The starting design was an 86-residue minibinder, modelled with its second and third helices lying against a bacterial methylmalonyl-CoA epimerase.

Target sequence: MRLHHVGLVVKDVEKVARSLEDFLGLTYISGPTEDPIQRVRAIFLELGWGKGLSLELLEPTSEDSPVVKFQRRGGGIHHLCFEVEDIEGEIERLRERGVQLVKEPVPAVGFGGRRIAFLFPVKGFLVELVEKKAPGR

Starting binder: MDRELLRRFLDALREVLGAEIVEENGSYVVRVGERTVVFTPEDMEEALFMFRQFLERTAGYSEAKRRKKARAFLRVVVNRQEAENQ

Predicted starting complex, target first:
């Protein structure tokens, strides 16, 4: 399990991304990309050091988006995402230990259709899992 | 695969990073300095998706700003592909 990205909810992903590129020298990776399942728009920036860690800037695309309430409260750091070898196996292991699963694995447009899941391993901390890209299939 | 976008991407790798590129059975073998990375057709489709977004996002930049951003962006693409090849 490896830290993949930090999710940051903002009001305007384009404006914040350009500011972080200018102020912190972060490198643009991808976006804006809309995910109709998650109902968000996201831009990814590289967090430096070449280890594949990124910052996901996100905003809701509709009033029923799961991040609308968080954005209205001021936004900010929303979740940590970890890349896992076996998303279903990790979920089963964590569920057996009483970790609350928020949503079953679903494809994410921002990760080329790799599946993501959300859970609360610790009260008040939202964690995302993303499955590792499958080799050759 | 968008052949014009592919040509522009490969040209950018050559011109901005000094890459040497050979096509082998539909894959692209990219050498940058002492590093060699391989883009399968699937990898290339993903890289082209990112590259199209980069071009759209930077369309209004000055040439100097766009060149600086392109170097950083292409380095990220190669670095991430190298990690994928492991």

From the binder's helix 2, Met50, Gln53 and Phe54 met the target's Tyr28 to Gly31 stretch, Asp43 and Glu46 paired with its Lys133, and Arg57 reached a charged target helix. From helix 3, Ala72 and Val76 rested on target Thr27, while Arg80 paired with the target's own Glu46.

All structures and binding outcomes here were computed, not measured. Each trial was compared with the parent, meaning the best design up to then, and every swap was in the binder.

Trial 1 changed Glu46 to Arg, replacing an acid that formed a salt bridge with target Lys133. Predicted affinity was essentially unchanged, and the parent stayed. Arg46 found no steady partner, while binder Arg80 gained a hydrogen bond to the backbone of target Leu53. The lost bridge apparently contributed little.

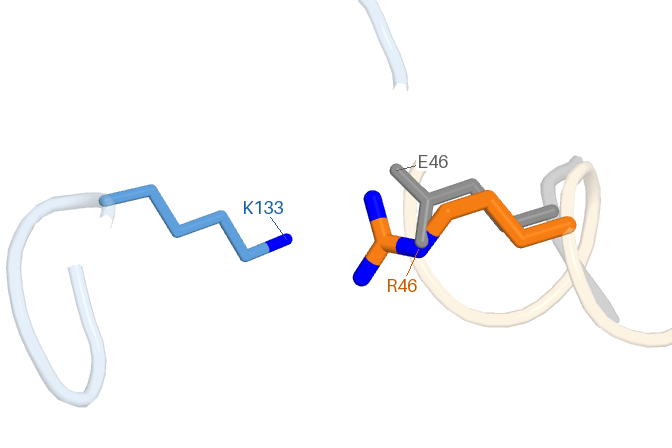
Glu46 to Arg near Lys133, with the old side chain in gray, the new one in orange and target residues in blue. Dashes in these pictures mark polar contacts in a single prediction; the text counts only contacts that most of the models share.

Trial 2 combined Arg57 to Asp with Val76 to Tyr. The arginine had bridged to target Glu14 and Glu21 and lain against Arg18 and Tyr28, while the valine touched target Thr27 and Glu46. The pair brought a large predicted loss. The binder could not be placed reliably, and either swap might have been responsible.

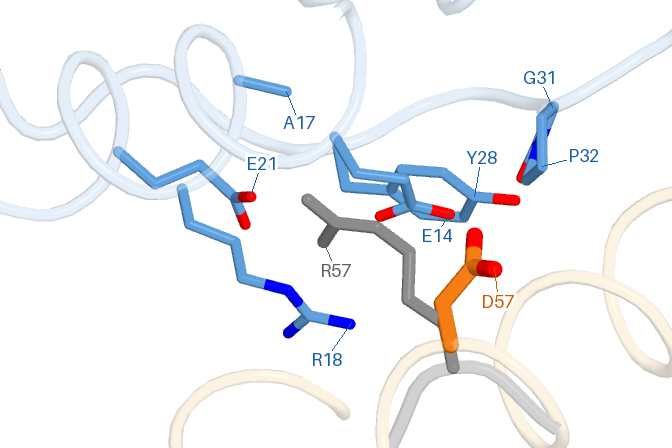
Arg57 to Asp, laid onto the parent's pose, near target Glu14, Arg18, Glu21 and Tyr28.

Trial 3 took Asp43 to Tyr, altering the other acid paired with target Lys133. This was predicted to be tolerated, with no advance on the parent. Tyr43 made no lasting contact, and binder Met50 picked up target Ser30. This bridge also looked dispensable, perhaps because exposed charges are nearly as well satisfied by water.

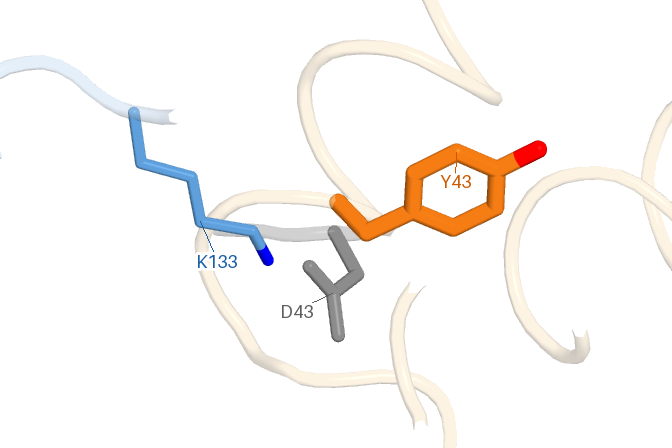
Asp43 to Tyr beside target Lys133.

In trial 4, Tyr61 to His came with Lys69 to Ile. Tyr61, in a loop, had hydrogen-bonded to target Arg18, and Lys69 only grazed target Glu21. Predicted binding was much weaker, with no dependable pose. Losing polar partners for the charged target helix may have mattered, but the two swaps could not be separated.

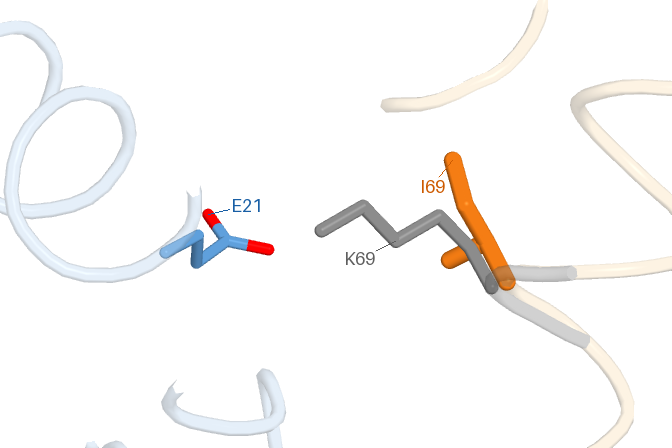
Lys69 to Ile, laid onto the parent's pose, beside target Glu21.

Trial 5 made Arg57 to Asp alone, at the residue bridging target Glu14 and Glu21. Predicted affinity was far lower, and the pose was again uncertain. This swap was thus enough to account for trial 2. A short acid probably gave up the packing on target Tyr28 while bringing negative charge toward two glutamates.

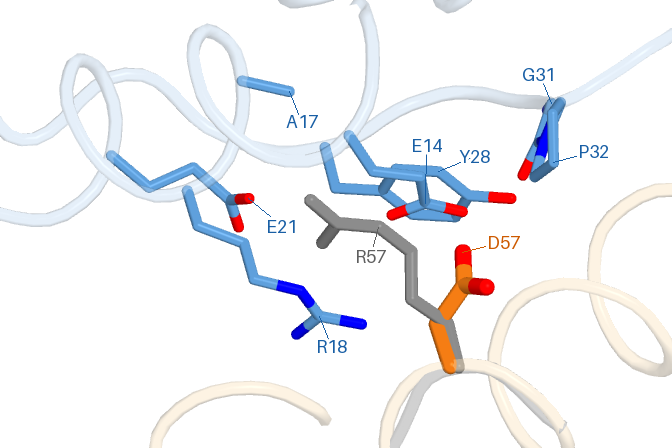
Arg57 to Asp, overlaid on the parent's pose, among target Glu14, Arg18, Glu21 and Tyr28.

Trial 6 changed Val76 to Asn, where the valine rested against target Thr27 and Glu46. The swap was predicted to be damaging, and no trustworthy pose emerged. Asparagine's polar amide may be costly to shield from water in a spot that a small hydrophobic group had filled.

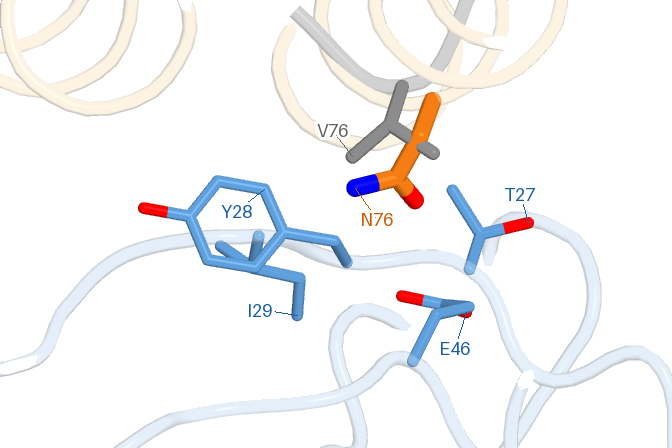
Val76 to Asn near target Thr27, Tyr28, Ile29 and Glu46.

Trial 7 swapped Phe73 to Trp. The phenylalanine had only brushed target Thr27, Tyr28 and Ile29. The result was a large predicted gain, and this variant became the parent. Trp73 packed against Tyr28 and Ile29 and hydrogen-bonded to the Ile29 backbone. The larger indole likely closed a gap while supplying an NH donor that phenylalanine lacks. That seemingly outweighed losing the contacts of binder Met50 with Ile29 and Ala72 with Thr27, and binder Glu84 coming close to the like-charged target Glu83.

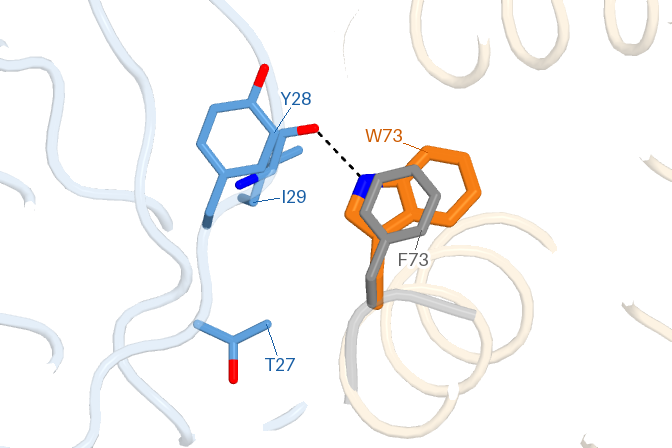
Phe73 to Trp against target Thr27, Tyr28 and Ile29.

Trial 8 changed Arg57 to Glu, again at the side chain paired with target Glu14 and Glu21. Predicted binding was far weaker, and the binder had no reliable placement. A longer acid fared as aspartate had, which pointed to charge repulsion more than to insufficient reach.

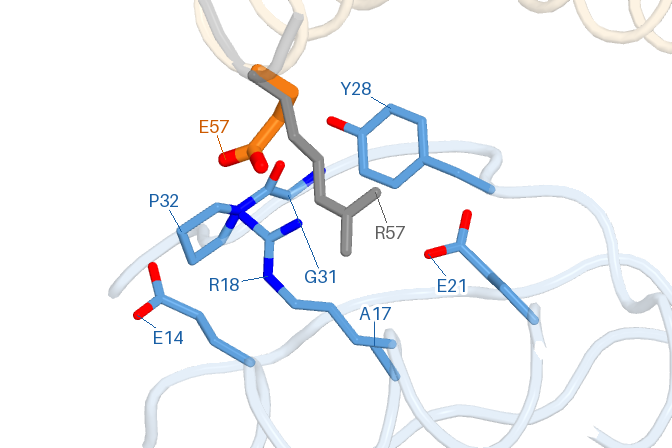
Arg57 to Glu near target Glu14, Arg18, Glu21 and Tyr28.

Trial 9 took Ala83 to Leu near the end of helix 3, where alanine made only glancing contact with target Arg2. Predicted affinity was higher, so the swap was carried forward. Leu83 lay against target Lys51, probably using the hydrocarbon stretch of that lysine as a packing surface.

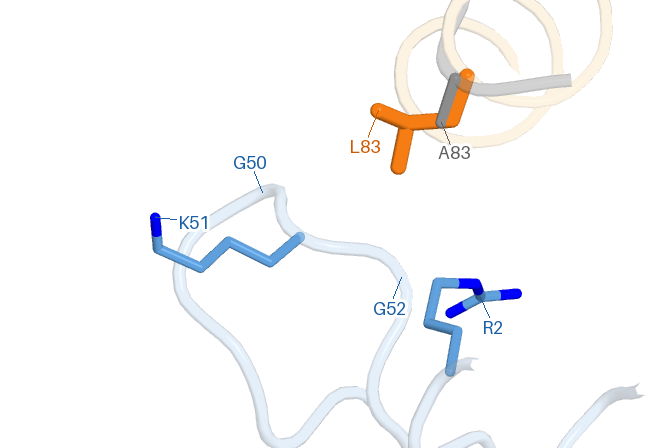
Ala83 to Leu beside target Arg2, Gly50, Lys51 and Gly52.

Trial 10 paired Tyr61 to Trp with Arg80 to Leu. Tyr61 had hydrogen-bonded to target Arg18, while Arg80 bridged to target Glu46 and both touched Gly52 and bonded to its backbone. Together the swaps gave a predicted loss. Trp61 had no stable contact, and Leu80 kept only the packing on Gly52. The salt bridges from binder Arg57 to target Glu14 and binder Lys69 to target Glu21 also disappeared. Lost polar pairing was a plausible cause, though neither swap was tested alone.

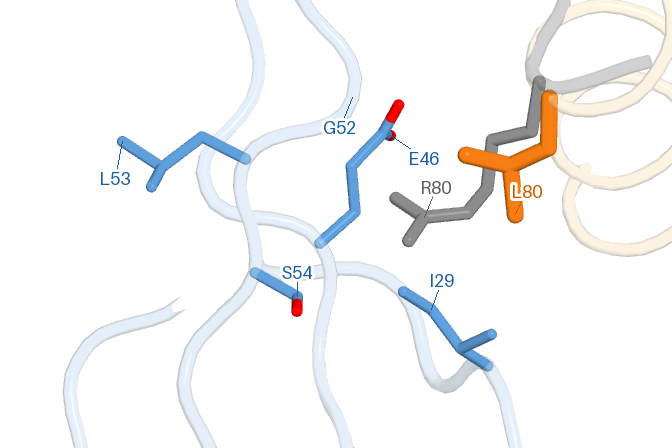
Arg80 to Leu near target Glu46, Gly52 and Leu53.

Trial 11 changed Trp73 to Ala, removing the ring that sat on target Tyr28 and Ile29 and bonded to the latter's backbone. This was predicted to be highly damaging. Alanine scarcely reached the strand, and binder Gln53, Lys69 and Arg80 each lost a contact, although Asn79 gained one with target Gly50. The indole may have helped seat the surrounding interface.

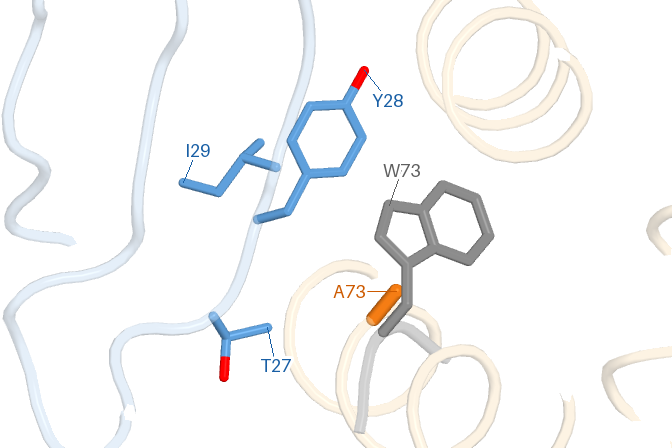
Trp73 to Ala opposite target Thr27, Tyr28 and Ile29.

Trial 12 combined Gln53 to Ser with Leu83 to Ala. Gln53 had lain on target Gly31, hydrogen-bonding to its backbone and to Thr33, and Leu83 had touched target Lys51. Predicted affinity was much lower. Ser53 had only a backbone hydrogen bond with target Tyr28, while Ala83 still contacted Lys51 and binder Glu84 met target Lys133. Undoing trial 9 probably explained part of the drop, and serine's shorter reach may have added to it.

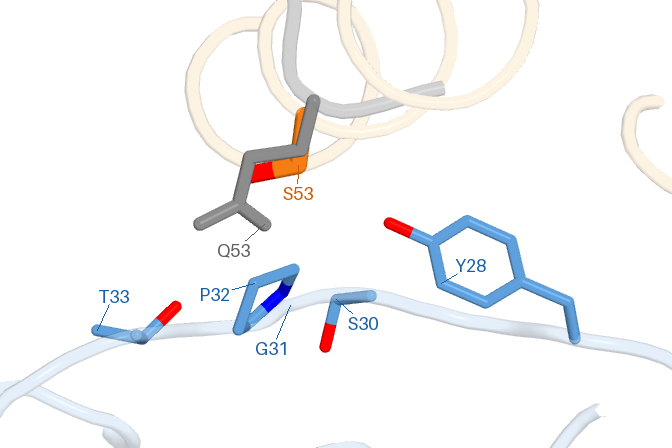
Gln53 to Ser near target Tyr28, Gly31 and Thr33.

Trial 13 returned Trp73 to Phe, at the position packed against target Tyr28 and Ile29. A large predicted loss followed. Phenylalanine only skimmed the strand and made no backbone bond, while binder Gln53 lost its packing on target Gly31 and Lys69 its bridge to target Glu21. Aromatic character alone was apparently insufficient, though the indole's size and its NH could not be told apart as causes.

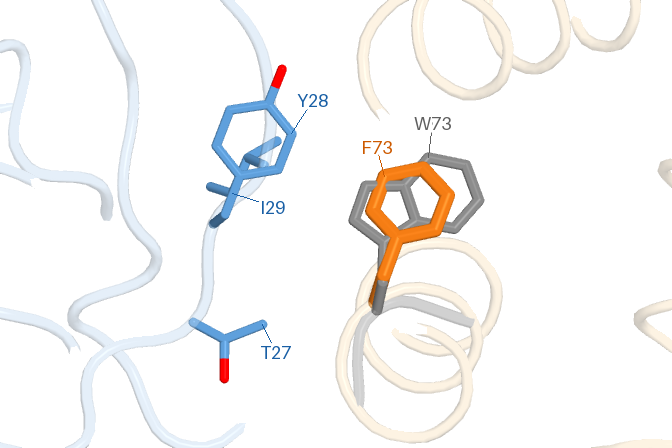
Trp73 to Phe beside target Thr27, Tyr28 and Ile29.

Trial 14 made Gln53 to Arg together with Trp73 to Phe, changing the binder's hydrogen-bond partners for the target backbone at Gly31 and Ile29. Predicted binding was much weaker. Arg53 only grazed target Tyr28 and Gly31 to Thr33, Phe73 packed on Tyr28 alone, and binder Lys69 lost its bridge again. Since Phe73 by itself had caused a large drop, this said little about arginine beyond its failure to compensate.

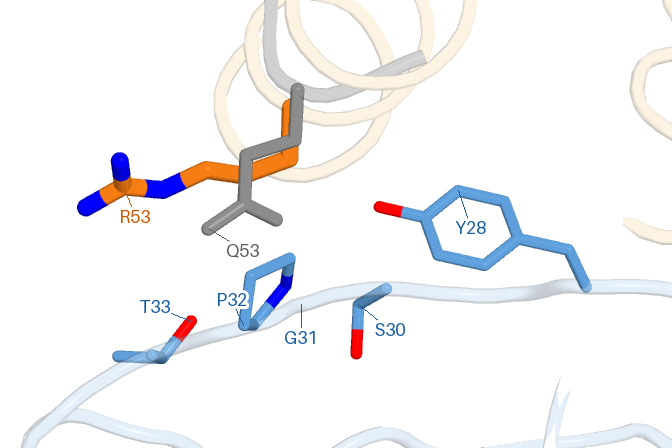
Gln53 to Arg near target Tyr28, Gly31, Pro32 and Thr33.

Trial 15 swapped Arg57 to Tyr. Besides bridging target Glu14 and Glu21, the arginine had packed on Tyr28 and sat close to the like-charged Arg18. The swap was predicted to be tolerated, and the parent was retained. Tyr57 packed against Arg18, Glu21 and Tyr28, with a hydrogen bond to Glu21 and a backbone hydrogen bond with Arg18. Binder Met50 also regained target Ile29, and Gln53 added a backbone bond with Tyr28. Positive charge thus seemed optional here, with packing and relief from repulsion likely offsetting the lost bridges.

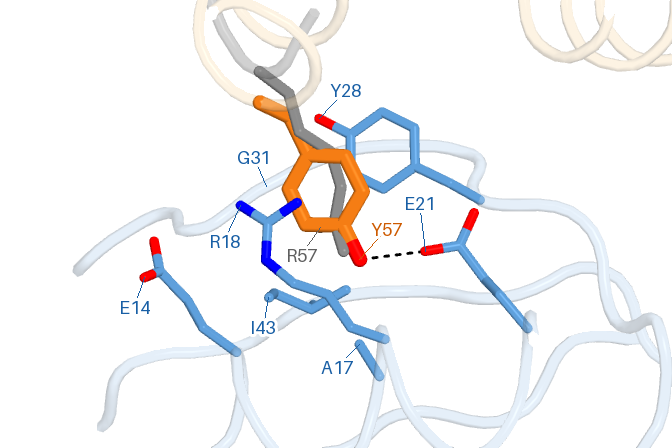
Arg57 to Tyr among target Glu14, Arg18, Glu21 and Tyr28.

Trial 16 changed the binder's Glu46 to Gln, neutralizing its side of the bridge to target Lys133. Predicted affinity stayed about level, and the swap was not kept. Gln46 lightly touched target Gly110 to Gly112 and Lys133, and binder Arg80 gained packing on target Ile29. As in trial 1, this charge appeared to matter little.

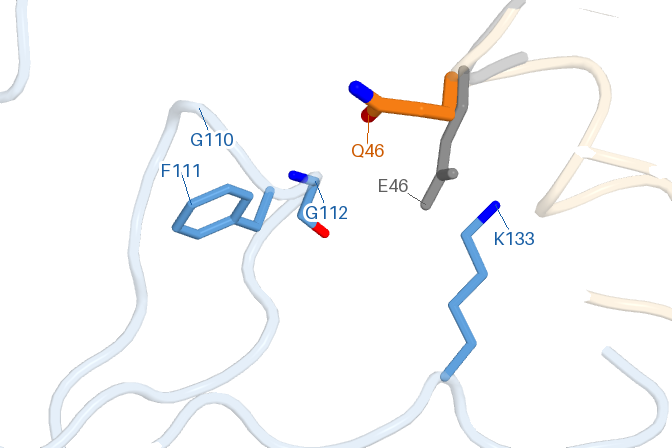
Glu46 to Gln near target Gly110, Phe111, Gly112 and Lys133.

Trial 17 joined Met50 to Lys with Arg57 to Tyr. Met50 had rested on target Ser30, and Arg57 still bridged target Glu14 and Glu21. The combination was predicted to be advantageous and became the parent. Lys50 kept the Ser30 contact, Tyr57 repeated its contacts from trial 15, and binder Lys65 gained a salt bridge to target Asp22. Because Tyr57 alone had been neutral, Lys50 seemed to make the difference, at least alongside tyrosine. Its own contacts did not explain why.

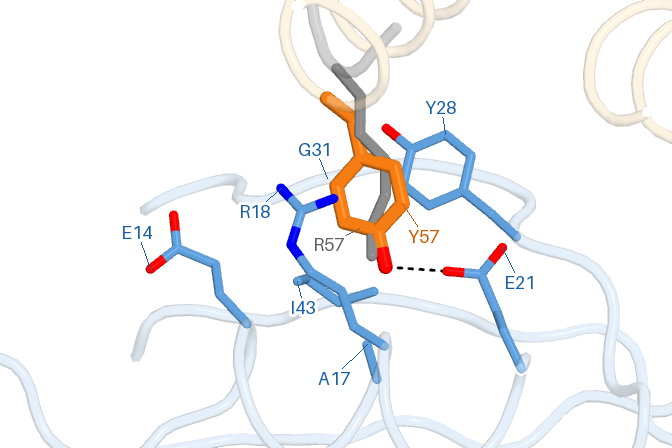
Arg57 to Tyr near target Arg18, Glu21 and Tyr28.

Trial 18 took Glu42 to Val, where the glutamate both touched and bridged to target Arg137. There was no clear predicted gain or loss, so the parent stood. Valine preserved the packing without the charge, suggesting that this bridge to the end of the target chain was worth little.

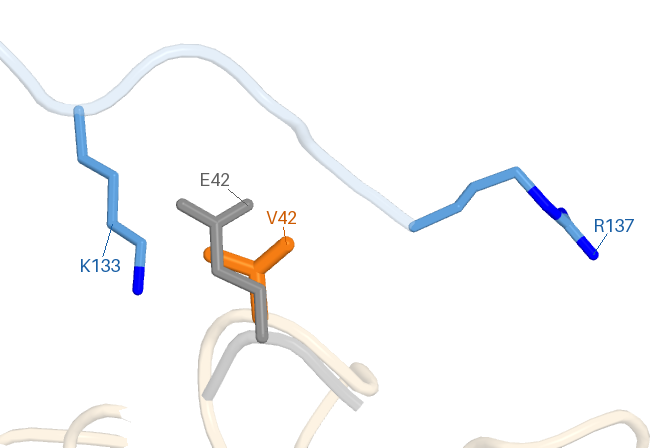
Glu42 to Val beside target Lys133 and Arg137.

Trial 19 combined Phe54 to Tyr with Leu83 to His. The old residues had packed on target Tyr28 and Lys51, respectively. Predicted binding was weaker. Tyr54 stayed on Tyr28, while His83 left Lys51 to touch and hydrogen-bond to target Arg2. Binder Arg80 lost its bond to the target Leu53 backbone, though it and Val76 gained packing on Ile29, and Tyr61 bonded to target Glu21. Either the lost leucine packing or the added hydroxyl at position 54 could have been the cost.

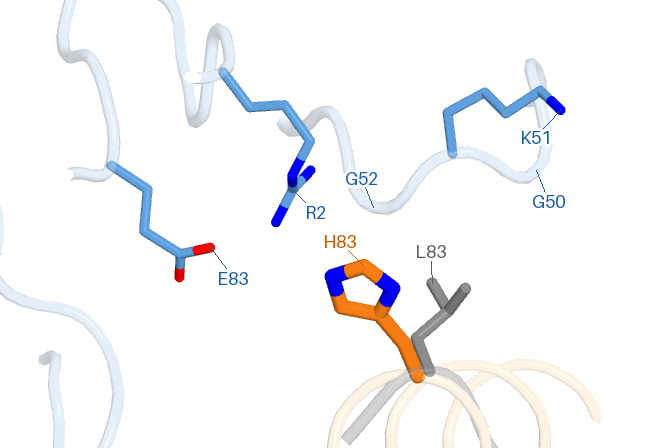
Leu83 to His near target Arg2, Lys51 and Glu83.

The best design overall came from trial 17 and carried Met50 to Lys, Arg57 to Tyr, Phe73 to Trp and Ala83 to Leu. Its interface was modelled with confidence, and its predicted binding was much stronger than that of the starting design.

Final binder: MDRELLRRFLDALREVLGAEIVEENGSYVVRVGERTVVFTPEDMEEALFKFRQFLEYTAGYSEAKRRKKARAWLRVVVNRQELENQ

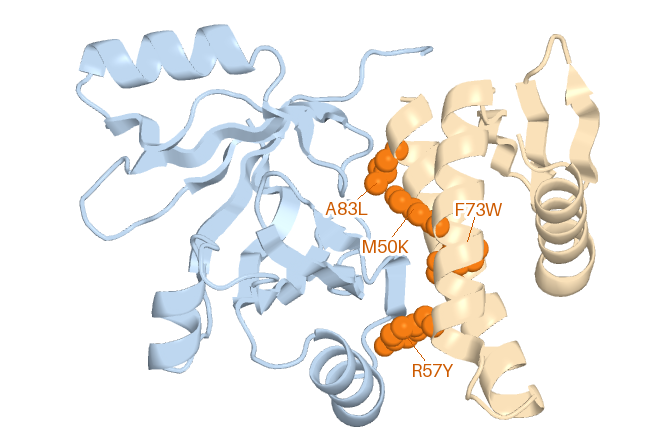
The whole final complex, with the target in pale blue, the binder in pale orange and the side chains that differ from the start as orange spheres.

Above all, the predictions favored tryptophan at binder position 73, covering target Tyr28 and Ile29 and bonding to the backbone there. They also favored a small hydrophobic residue at 76 against target Thr27 and leucine at 83 against target Lys51. Position 57 suited a large side chain able to lie on target Tyr28 and pair with Glu21, either arginine or tyrosine, and tyrosine did best with lysine at 50.

Binder Gln53, Phe54, Tyr61, Lys69 and Arg80 looked worth keeping for their packing and polar contacts, although each was changed only alongside another swap. The salt bridges from positions 42, 43 and 46 appeared individually expendable. The clearest things to avoid, by these predictions, were an acid at 57, asparagine at 76 and a smaller replacement for Trp73.